# Mutating a nanobody against a DUF721 protein

The target is a DUF721 domain-containing protein from a Saprospiraceae bacterium.

Target sequence: MKKNNEQKLNEILAEFKNQKQLKSNLIKKDIMQAWENIFGDFIKSYTLELRYIDNTVIVKLNSSSLKKELMMNRQKILDQLRQRLPELKIHDIEIR

Starting nanobody, numbered sequentially along the chain: QVQLVESGGGLVQAGGSLRLSCAASGSTSSIKSYGWYRQAPGKERELVAAISTGVGVTYYADSVKGRFTISRDNAKNTVYLQMNSLKPEDTAVYYCAADVRGSKDDYWGQGTQVTVSS

Co-folded model of the target and the binder:
């Protein structure tokens, strides 16, 4: 009896976490690609972080004027993301 | 695949205005964004304004915000840079650039000189 039930459970949980992290990374990559296709590559320099949590795309920018422009166009951007990534069923975008 | 031709540069006194034009031809439906860049002697080329073709979001560098306006005429495939309240620091060669879907390299115009005298 070399592995107890706690060791087996820990191994299962570790593999489950690894699969979720890989899926999350692939989703982030797909969203970033769509983001760049909507705006062009110049947006890369101003996008500090992109996250996807609870069907919400969260984007952090390093430019307050760009943040204002994107917030004014929030619904158009959301529509473009949904059109390009329908499988994700994106509910909302937060521009920070 | 895409050709860009700038026009509208010239010599102007400080406080004056110029309007630059960038006419695009070729595979223009693949353009994701246009940008106006400038390069002064001894300086690196810098992005001054950009416009996305899909959503129409604009970007301006802090040094030109409130003075410059980028716009598009989709029917003419032309991008404009309206430059108001010009300063000697705005003196540079101005380039139009296009970011094209599926291409790693931007397309560039030949550049147009803008000179602002004090």
């Amino acid at each position: 009896m070399k592995k107890n039930n706690e060791q087996k459970l820990n191994e299962i949980l570790a593999e489950f976490k690894n699969q979720k992290q890989l899926k999350s990374n692939l989703i982030k990559k797909d969203i970033m690609q769509a983001w760049e296709n909507i705006f062009g590559d110049f947006i890369k320099s101003y996008t500090l972080e992109l996250r996807y949590i609870d069907n919400t795309v969260i984007v952090k920018l390093n430019s307050s004027s760009l943040k204002k422009e994107l917030m004014m166009n929030r619904q158009k951007i959301l529509d473009q993301l949904r059109q390009r990534l329908p499988e994700l069923k994106i509910h909302d975008i937060e521009i920070r | 695949q895409v050709q860009l031709v700038e026009s509208g540069g010239g010599l102007v006194q400080a406080g004056g205005s110029l309007r630059l034009s960038c006419a695009a031809s070729g595979s223009t439906s693949s353009i994701k964004s246009y940008g106006w860049y400038r390069q002064a002697p001894g300086k690196e080329r810098e992005l001054v304004a950009a416009i996305s073709t899909g959503v129409g979001v604009t970007y301006y560098a802090d040094s030109v915000k409130g003075r410059f306006t980028i716009s598009r005429d989709n029917a003419k495939n032309t991008v404009y840079l309206q430059m108001n309240s010009l300063k000697p620091e705005d003196t540079a060669v101005y380039y139009c650039a296009a970011d094209v879907r599926g291409s790693k390299d931007d397309y560039w115009g030949q550049g147009t000189q803008v000179t602002v005298s004090s």

All structures and effects on binding here are computed estimates, untested by experiment.

## Round 1

Q: The starting nanobody is the baseline. Its Lys32 forms a salt bridge with target Asp41, Ser52 touches target Phe39, and Asp99 hydrogen-bonds to Asp41's backbone. What do Lys32Thr, Ser52Phe and Asp99Ser do?

A: The predicted effect is negative. No reliable pose emerges, so the cause is unclear, though phenylalanine may be too bulky beside Phe39.

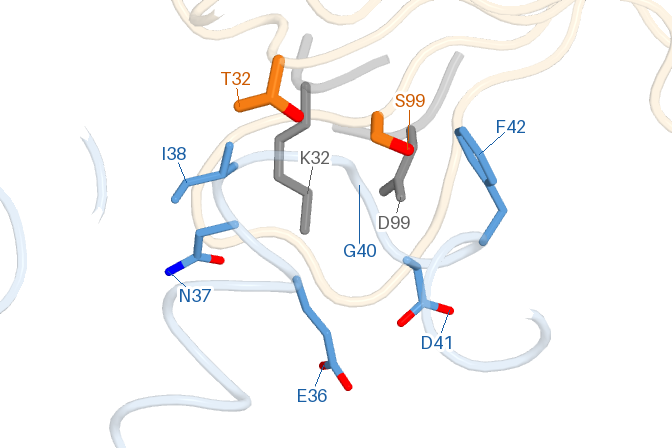
Lys32Thr and Asp99Ser near target Asn37, Gly40 and Asp41, with old side chains gray, new ones orange and target residues blue. The close-ups each come from a single predicted structure, whose polar contacts are dashed; the text goes by what most predictions agree on, which may be fewer bonds.

## Round 2

Q: Ser33 touches target Phe42, Val57 meets target Phe39, Leu70 and Asn73, and Tyr59 lies against target Phe42, Tyr46 and Leu66. How do Ser33Lys, Val57Phe and Tyr59Arg fare?

A: Predicted affinity is much lower, and the binding position is uncertain. New charges and extra bulk probably suit this largely hydrophobic surface poorly.

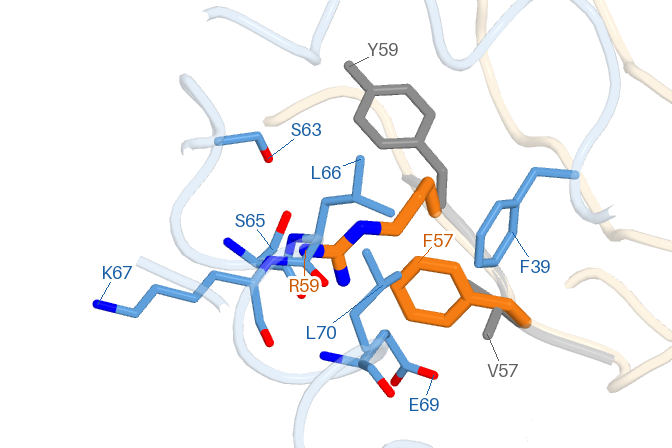
Val57Phe and Tyr59Arg, overlaid on the baseline pose, near target Phe39, Leu66 and Leu70.

## Round 3

Q: Lys32 pairs with target Asp41, and Val57 rests on target Phe39 and Leu70. What about Lys32Asn with Val57Tyr?

A: This variant is expected to be a weaker binder and cannot be placed reliably. As with phenylalanine, a ring may not fit at 57.

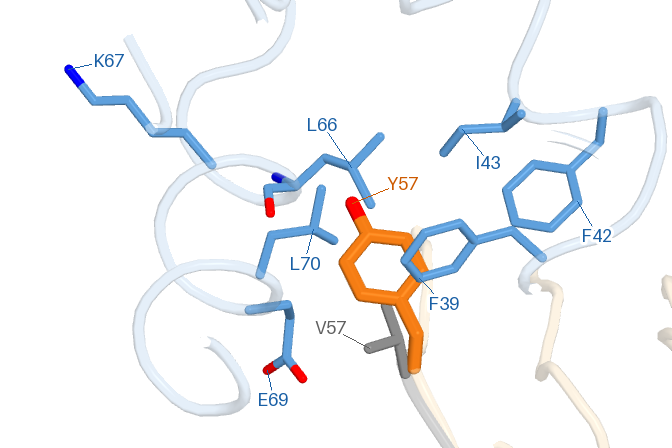
Val57Tyr, overlaid on the baseline pose, near target Phe39, Leu66 and Leu70.

## Round 4

Q: Ser33 contacts target Phe42, while Val55 contacts target Asn73 and Lys76. What follows from Ser33Leu and Val55Ile?

A: Predicted affinity decreases, with no trustworthy pose. Both side chains grow, so crowding is plausible.

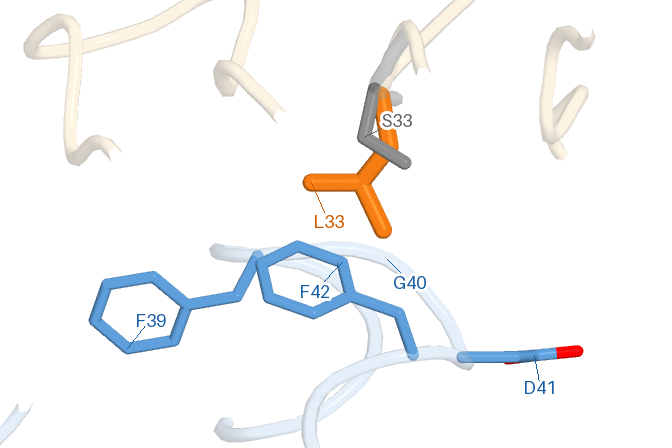
Ser33Leu, overlaid on the baseline pose, near target Phe39, Gly40 and Phe42.

## Round 5

Q: Besides its salt bridge, Lys32 touches target Asn37 and Gly40. Ala50 meets target Phe42, and Gly54 has no lasting contact. What do Lys32Leu, Ala50Pro and Gly54Ala do?

A: Predicted affinity increases, and this becomes the baseline. Leu32 loses the salt bridge but keeps the other contacts, Pro50 stays on Phe42, and Ala54 reaches target Ile38 and Gln80. Val55 trades target Asn73 for Ile38 and Phe39, while Tyr59's hydrogen bond moves from target Tyr46 to Ser63. Better hydrophobic packing by CDR2 may explain the gain, though no mutation is tested alone.

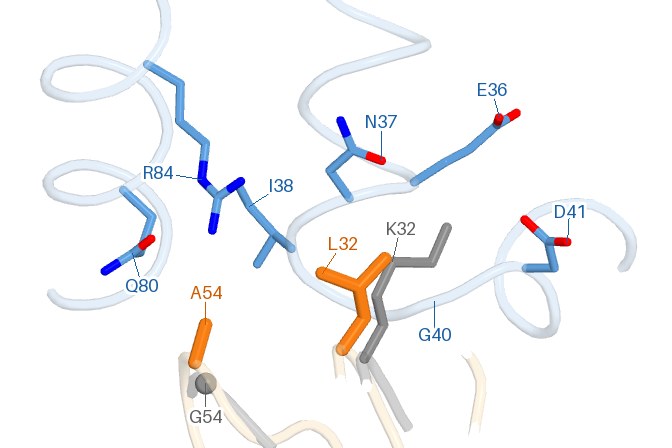
Lys32Leu and Gly54Ala near target Asn37, Ile38, Asp41 and Gln80.

## Round 6

Q: Ser33 now only grazes target Phe39 and Gly40, and Ala54 sits against target Ile38 and Gln80. How do Ser33Leu and Ala54Tyr compare?

A: The predicted effect is strongly negative, leaving no dependable pose. Either position may lack room for a large side chain.

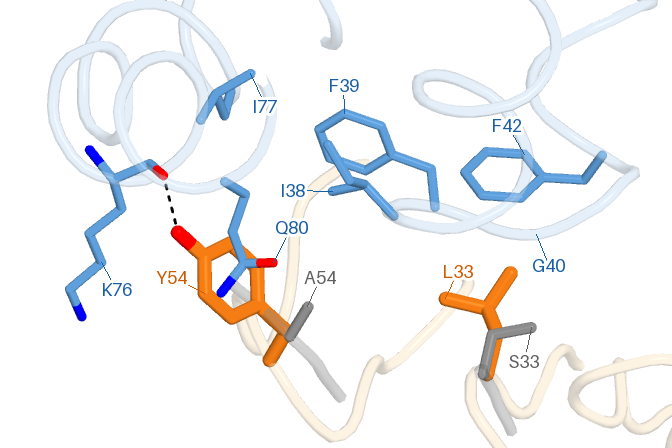
Ala54Tyr and Ser33Leu near target Ile38, Phe39 and Gln80.

## Round 7

Q: Thr58 brushes target Glu69. Asp99 bonds to target Asp41's backbone, despite their like charges. What happens with Thr58Lys and Asp99Tyr?

A: The pair is expected to hurt. Lys58 forms no salt bridge with Glu69. Tyr99 touches target Gly40 and Asp41 but lacks the hydrogen bond, a loss that may outweigh relief from repulsion.

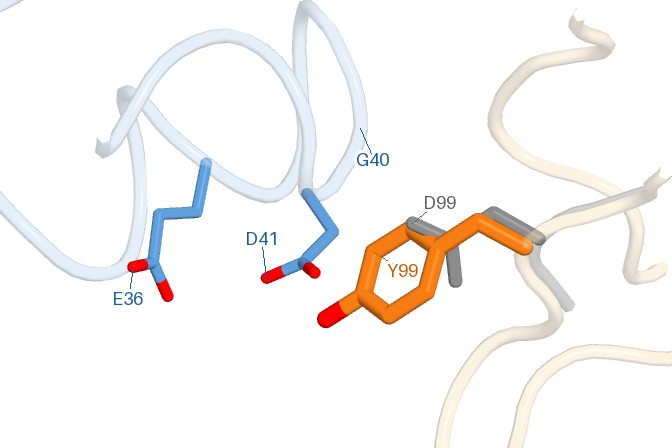
Asp99Tyr near target Glu36, Gly40 and Asp41.

## Round 8

Q: Ser30 makes no persistent contact. Tyr59 touches target Tyr46, Ser65 and Leu66 and hydrogen-bonds to target Ser63. What do Ser30Arg and Tyr59His bring?

A: Predicted affinity is higher, and both join the baseline. Arg30 has no steady partner, while His59 keeps Tyr46 and Leu66 but leaves the serines. A smaller polar ring may fit better, although the contacts do not explain the gain.

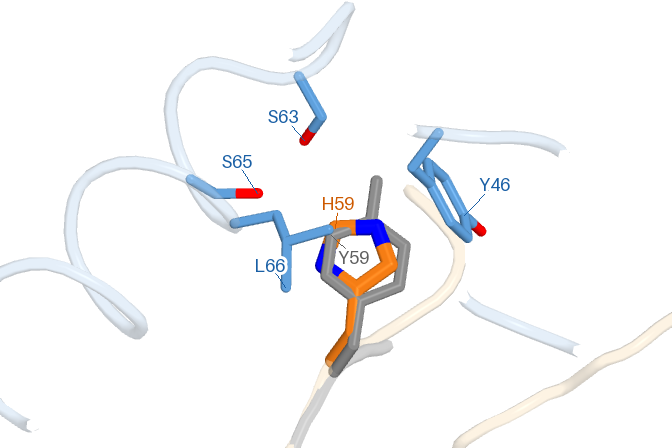
Tyr59His near target Tyr46, Ser63, Ser65 and Leu66.

## Round 9

Q: Thr53 has no stable contact, and Asp106 in CDR3 lies near target Asp41. What is the effect of Thr53Val and Asp106Pro?

A: The variant is expected to be a stronger binder and becomes the baseline. Neither new residue steadily touches the target, and Leu32 leaves target Gly40. Removing a repulsive charge that made no compensating bond is a plausible reason, though Val53 may contribute.

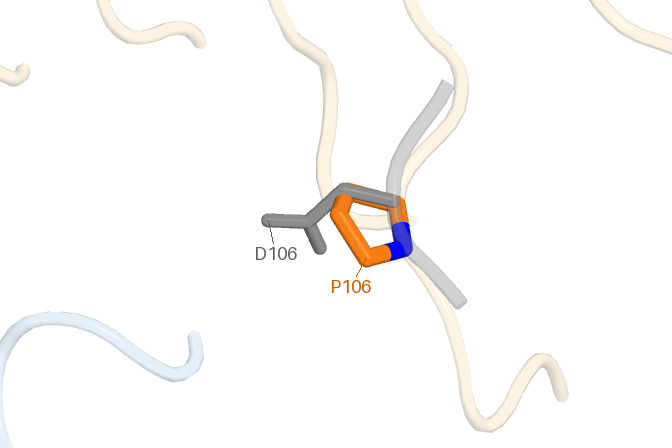
Asp106Pro, with no target residue close enough to draw.

## Round 10

Q: Thr58 skims target Leu66 and Glu69. His59 rests on target Tyr46 and Leu66, now also hydrogen-bonding to Tyr46. What about Thr58Ile and His59Val?

A: Predicted affinity is lower. Ile58 only brushes Glu69, and Leu32 regains target Gly40. Val59 keeps the packing but cannot form the hydrogen bond, which may account for the loss.

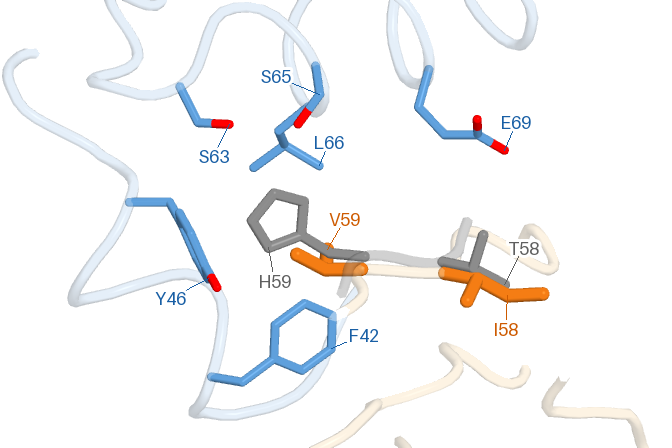
His59Val and Thr58Ile near target Tyr46, Leu66 and Glu69.

## Round 11

Q: Val57 lies against target Phe39, Glu69, Leu70 and Asn73, and His59 bonds to target Tyr46. How do Val57Asn and His59Met fare?

A: Predicted affinity decreases sharply. The pose shifts, neither new residue holds a contact, and Ala54 and Val55 lose target Ile38. A polar amide on a hydrophobic patch and a flexible chain in place of a ring probably loosen CDR2.

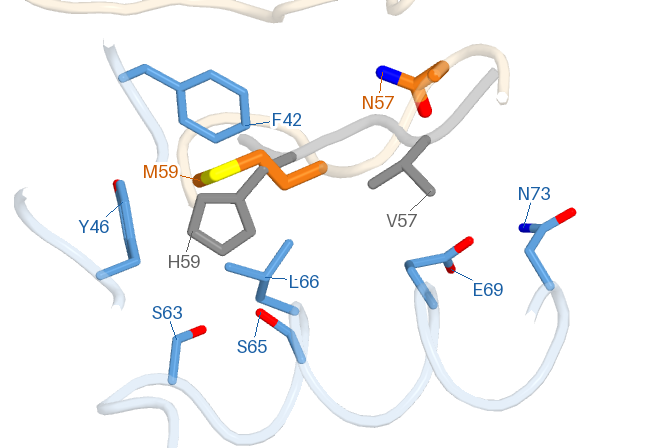
Val57Asn and His59Met near target Tyr46, Leu66, Glu69 and Asn73.

## Round 12

Q: Ser52 touches target Phe39, and His59 meets target Tyr46 and Leu66. What do Ser52Gly and His59Phe do?

A: They are expected to hurt considerably. Gly52 loses Phe39, and Phe59 keeps the packing without the hydrogen bond. These losses apparently outweigh gains elsewhere, including a bond from Ser33 to Phe39's backbone.

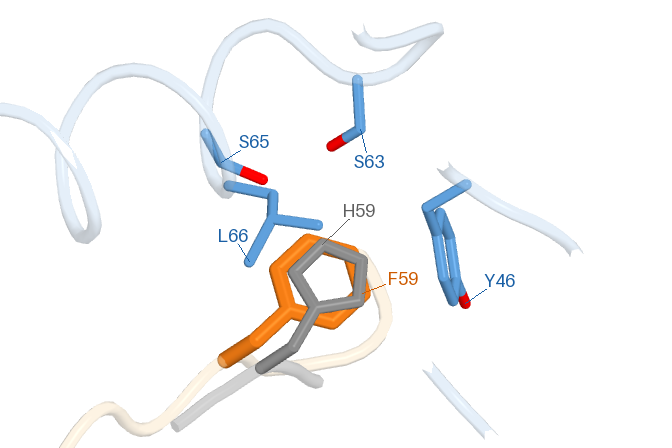
His59Phe near target Tyr46, Ser63 and Leu66.

## Round 13

Q: Val55 nestles among target Ile38, Phe39, Lys76 and Ile77, and Asp99 bonds to target Asp41's backbone. What follows from Val55His and Asp99Ser?

A: The variant is expected to be a much weaker binder. His55 keeps Lys76 and hydrogen-bonds to target Gln80 but abandons the hydrophobic residues, and Ala54 and Val57 also lose contacts. Ser99 retains the backbone bond, so lost packing around 55 is the likelier cause.

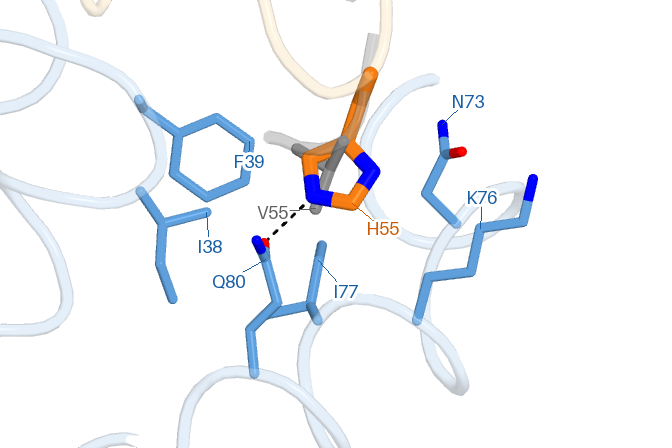
Val55His near target Ile38, Phe39, Ile77 and Gln80.

## Round 14

Q: Ser33 touches target Phe42 in this baseline, and Asp99 contacts target Asp41. What about Ser33Ala with Asp99Gly?

A: The predicted effect is negative. Ala33 only grazes target Phe39 and Gly40, and Gly99 has no lasting contact. Trimming these side chains seems to sacrifice useful interactions.

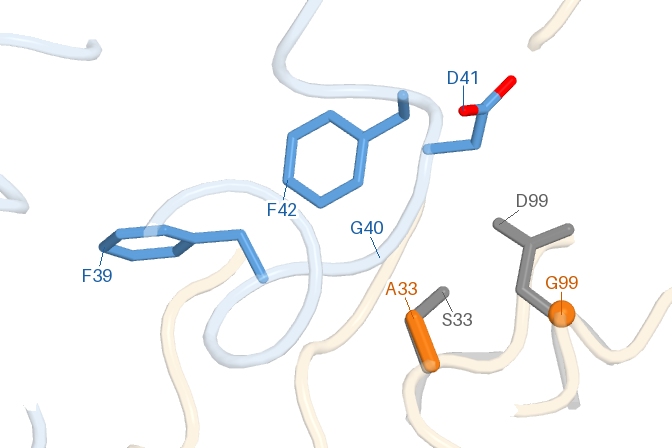
Ser33Ala and Asp99Gly near target Gly40, Asp41 and Phe42.

## Round 15

Q: With Ser33 on target Phe42 and Val55 among target Ile38, Phe39, Lys76 and Ile77, how do Ser33Met and Val55Ile compare?

A: Predicted affinity is far lower. Ile55 keeps valine's partners and Met33 adds target Phe39 and Gly40, but Ala54 loses Ile38 and Asp99 stops packing against target Asp41. The added bulk may push neighboring residues out of place.

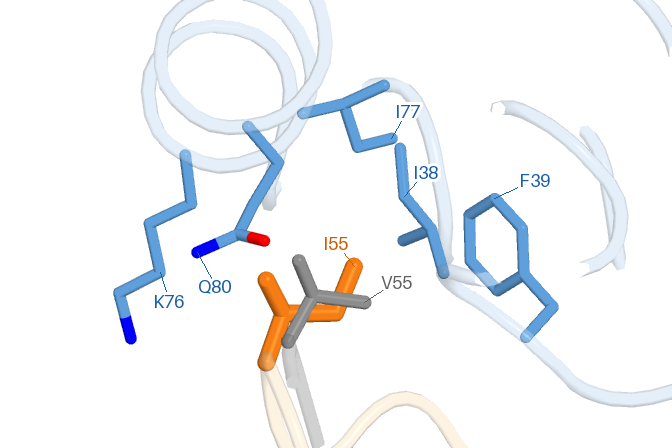
Val55Ile near target Ile38, Phe39, Lys76 and Ile77.

## Round 16

Q: Ser33 meets target Phe42, and Asp99 bonds to target Asp41's backbone. What happens with Ser33Arg and Asp99Leu?

A: The predicted effect is strongly negative, and no convincing pose forms. Arginine may overfill position 33, and leucine's side chain cannot hydrogen-bond.

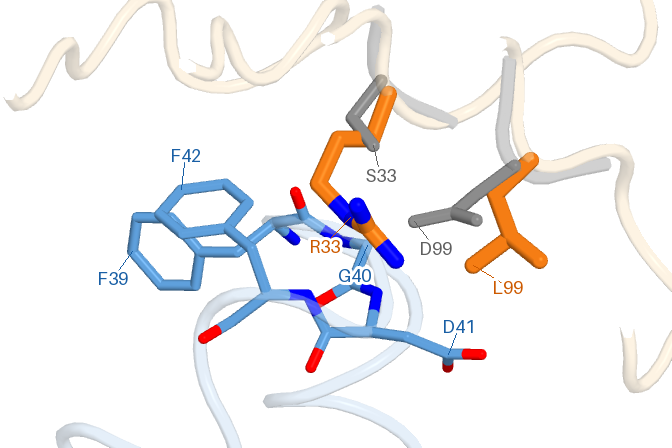
Ser33Arg and Asp99Leu, overlaid on the baseline pose, near target Gly40, Asp41 and Phe42.

## Round 17

Q: Ser33 touches target Phe42, Ser52 touches target Phe39, and Thr58 skims target Leu66 and Glu69. What do Ser33Ala, Ser52Asn and Thr58Ala do?

A: Predicted affinity decreases. Asn52 keeps Phe39 and bonds to target Ile38's backbone, but Val55 loses both residues while gaining target Asn73. Ala33 leaves Phe42, and Ala58 only brushes Glu69. The new bond probably does not repay the lost packing.

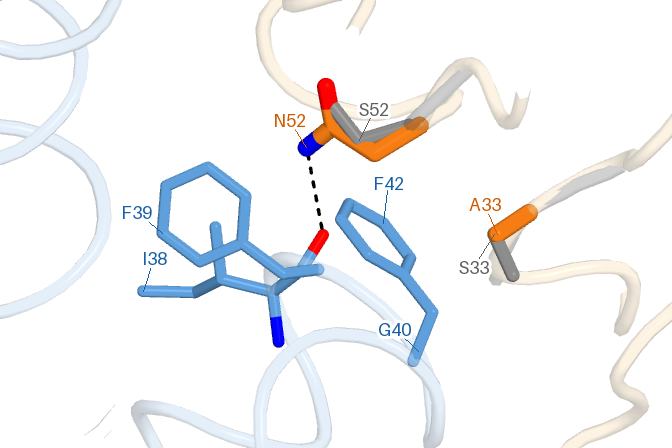
Ser52Asn and Ser33Ala near target Ile38, Phe39 and Phe42.

## The final design

The best design comes from round 9 and carries Ser30Arg, Lys32Leu, Ala50Pro, Thr53Val, Gly54Ala, Tyr59His and Asp106Pro. Its interface is modeled with confidence, and its predicted affinity is far higher than the starting nanobody's.

Final sequence: QVQLVESGGGLVQAGGSLRLSCAASGSTSRILSYGWYRQAPGKERELVAPISVAVGVTHYADSVKGRFTISRDNAKNTVYLQMNSLKPEDTAVYYCAADVRGSKDPYWGQGTQVTVSS

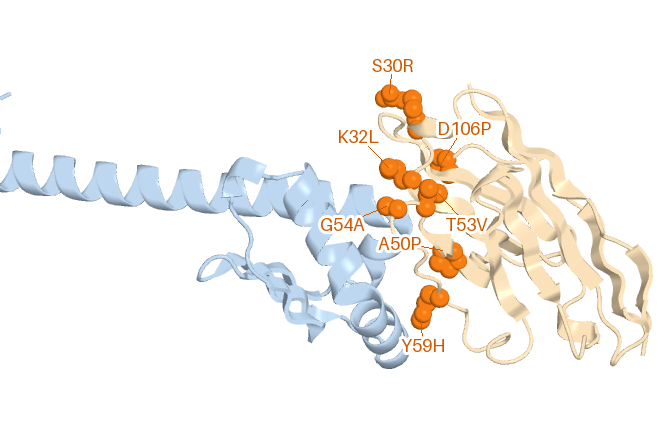
The final complex, with the target pale blue, the nanobody pale orange and side chains that differ from the start as orange spheres.

## What this target wants

Because mutations come in groups, preferences at single positions are inferences. The predictions favor compact, mostly nonpolar CDR2 side chains against the target's helices: Ala54 on Ile38, Val55 among Ile38, Phe39 and Ile77, Val57 on Phe39 and Leu70, and Pro50 on Phe42. Small serines at binder positions 33 and 52 suit target Phe42 and Phe39.

The predictions also favor a few polar links: binder His59, which both packs and hydrogen-bonds at target Tyr46, framework Lys65 bonded to target Ser65, and a side chain at binder position 99 that can bond to target Asp41's backbone. Binder Leu32 on target Asn37 suggests that the original salt bridge is dispensable.

The predictions argue against extra bulk at binder positions 33, 52, 54, 55 and 57, polar replacements for Val55 or Val57, glycine at 52 or 99, and an acidic residue near target Asp41 that makes no bond in return.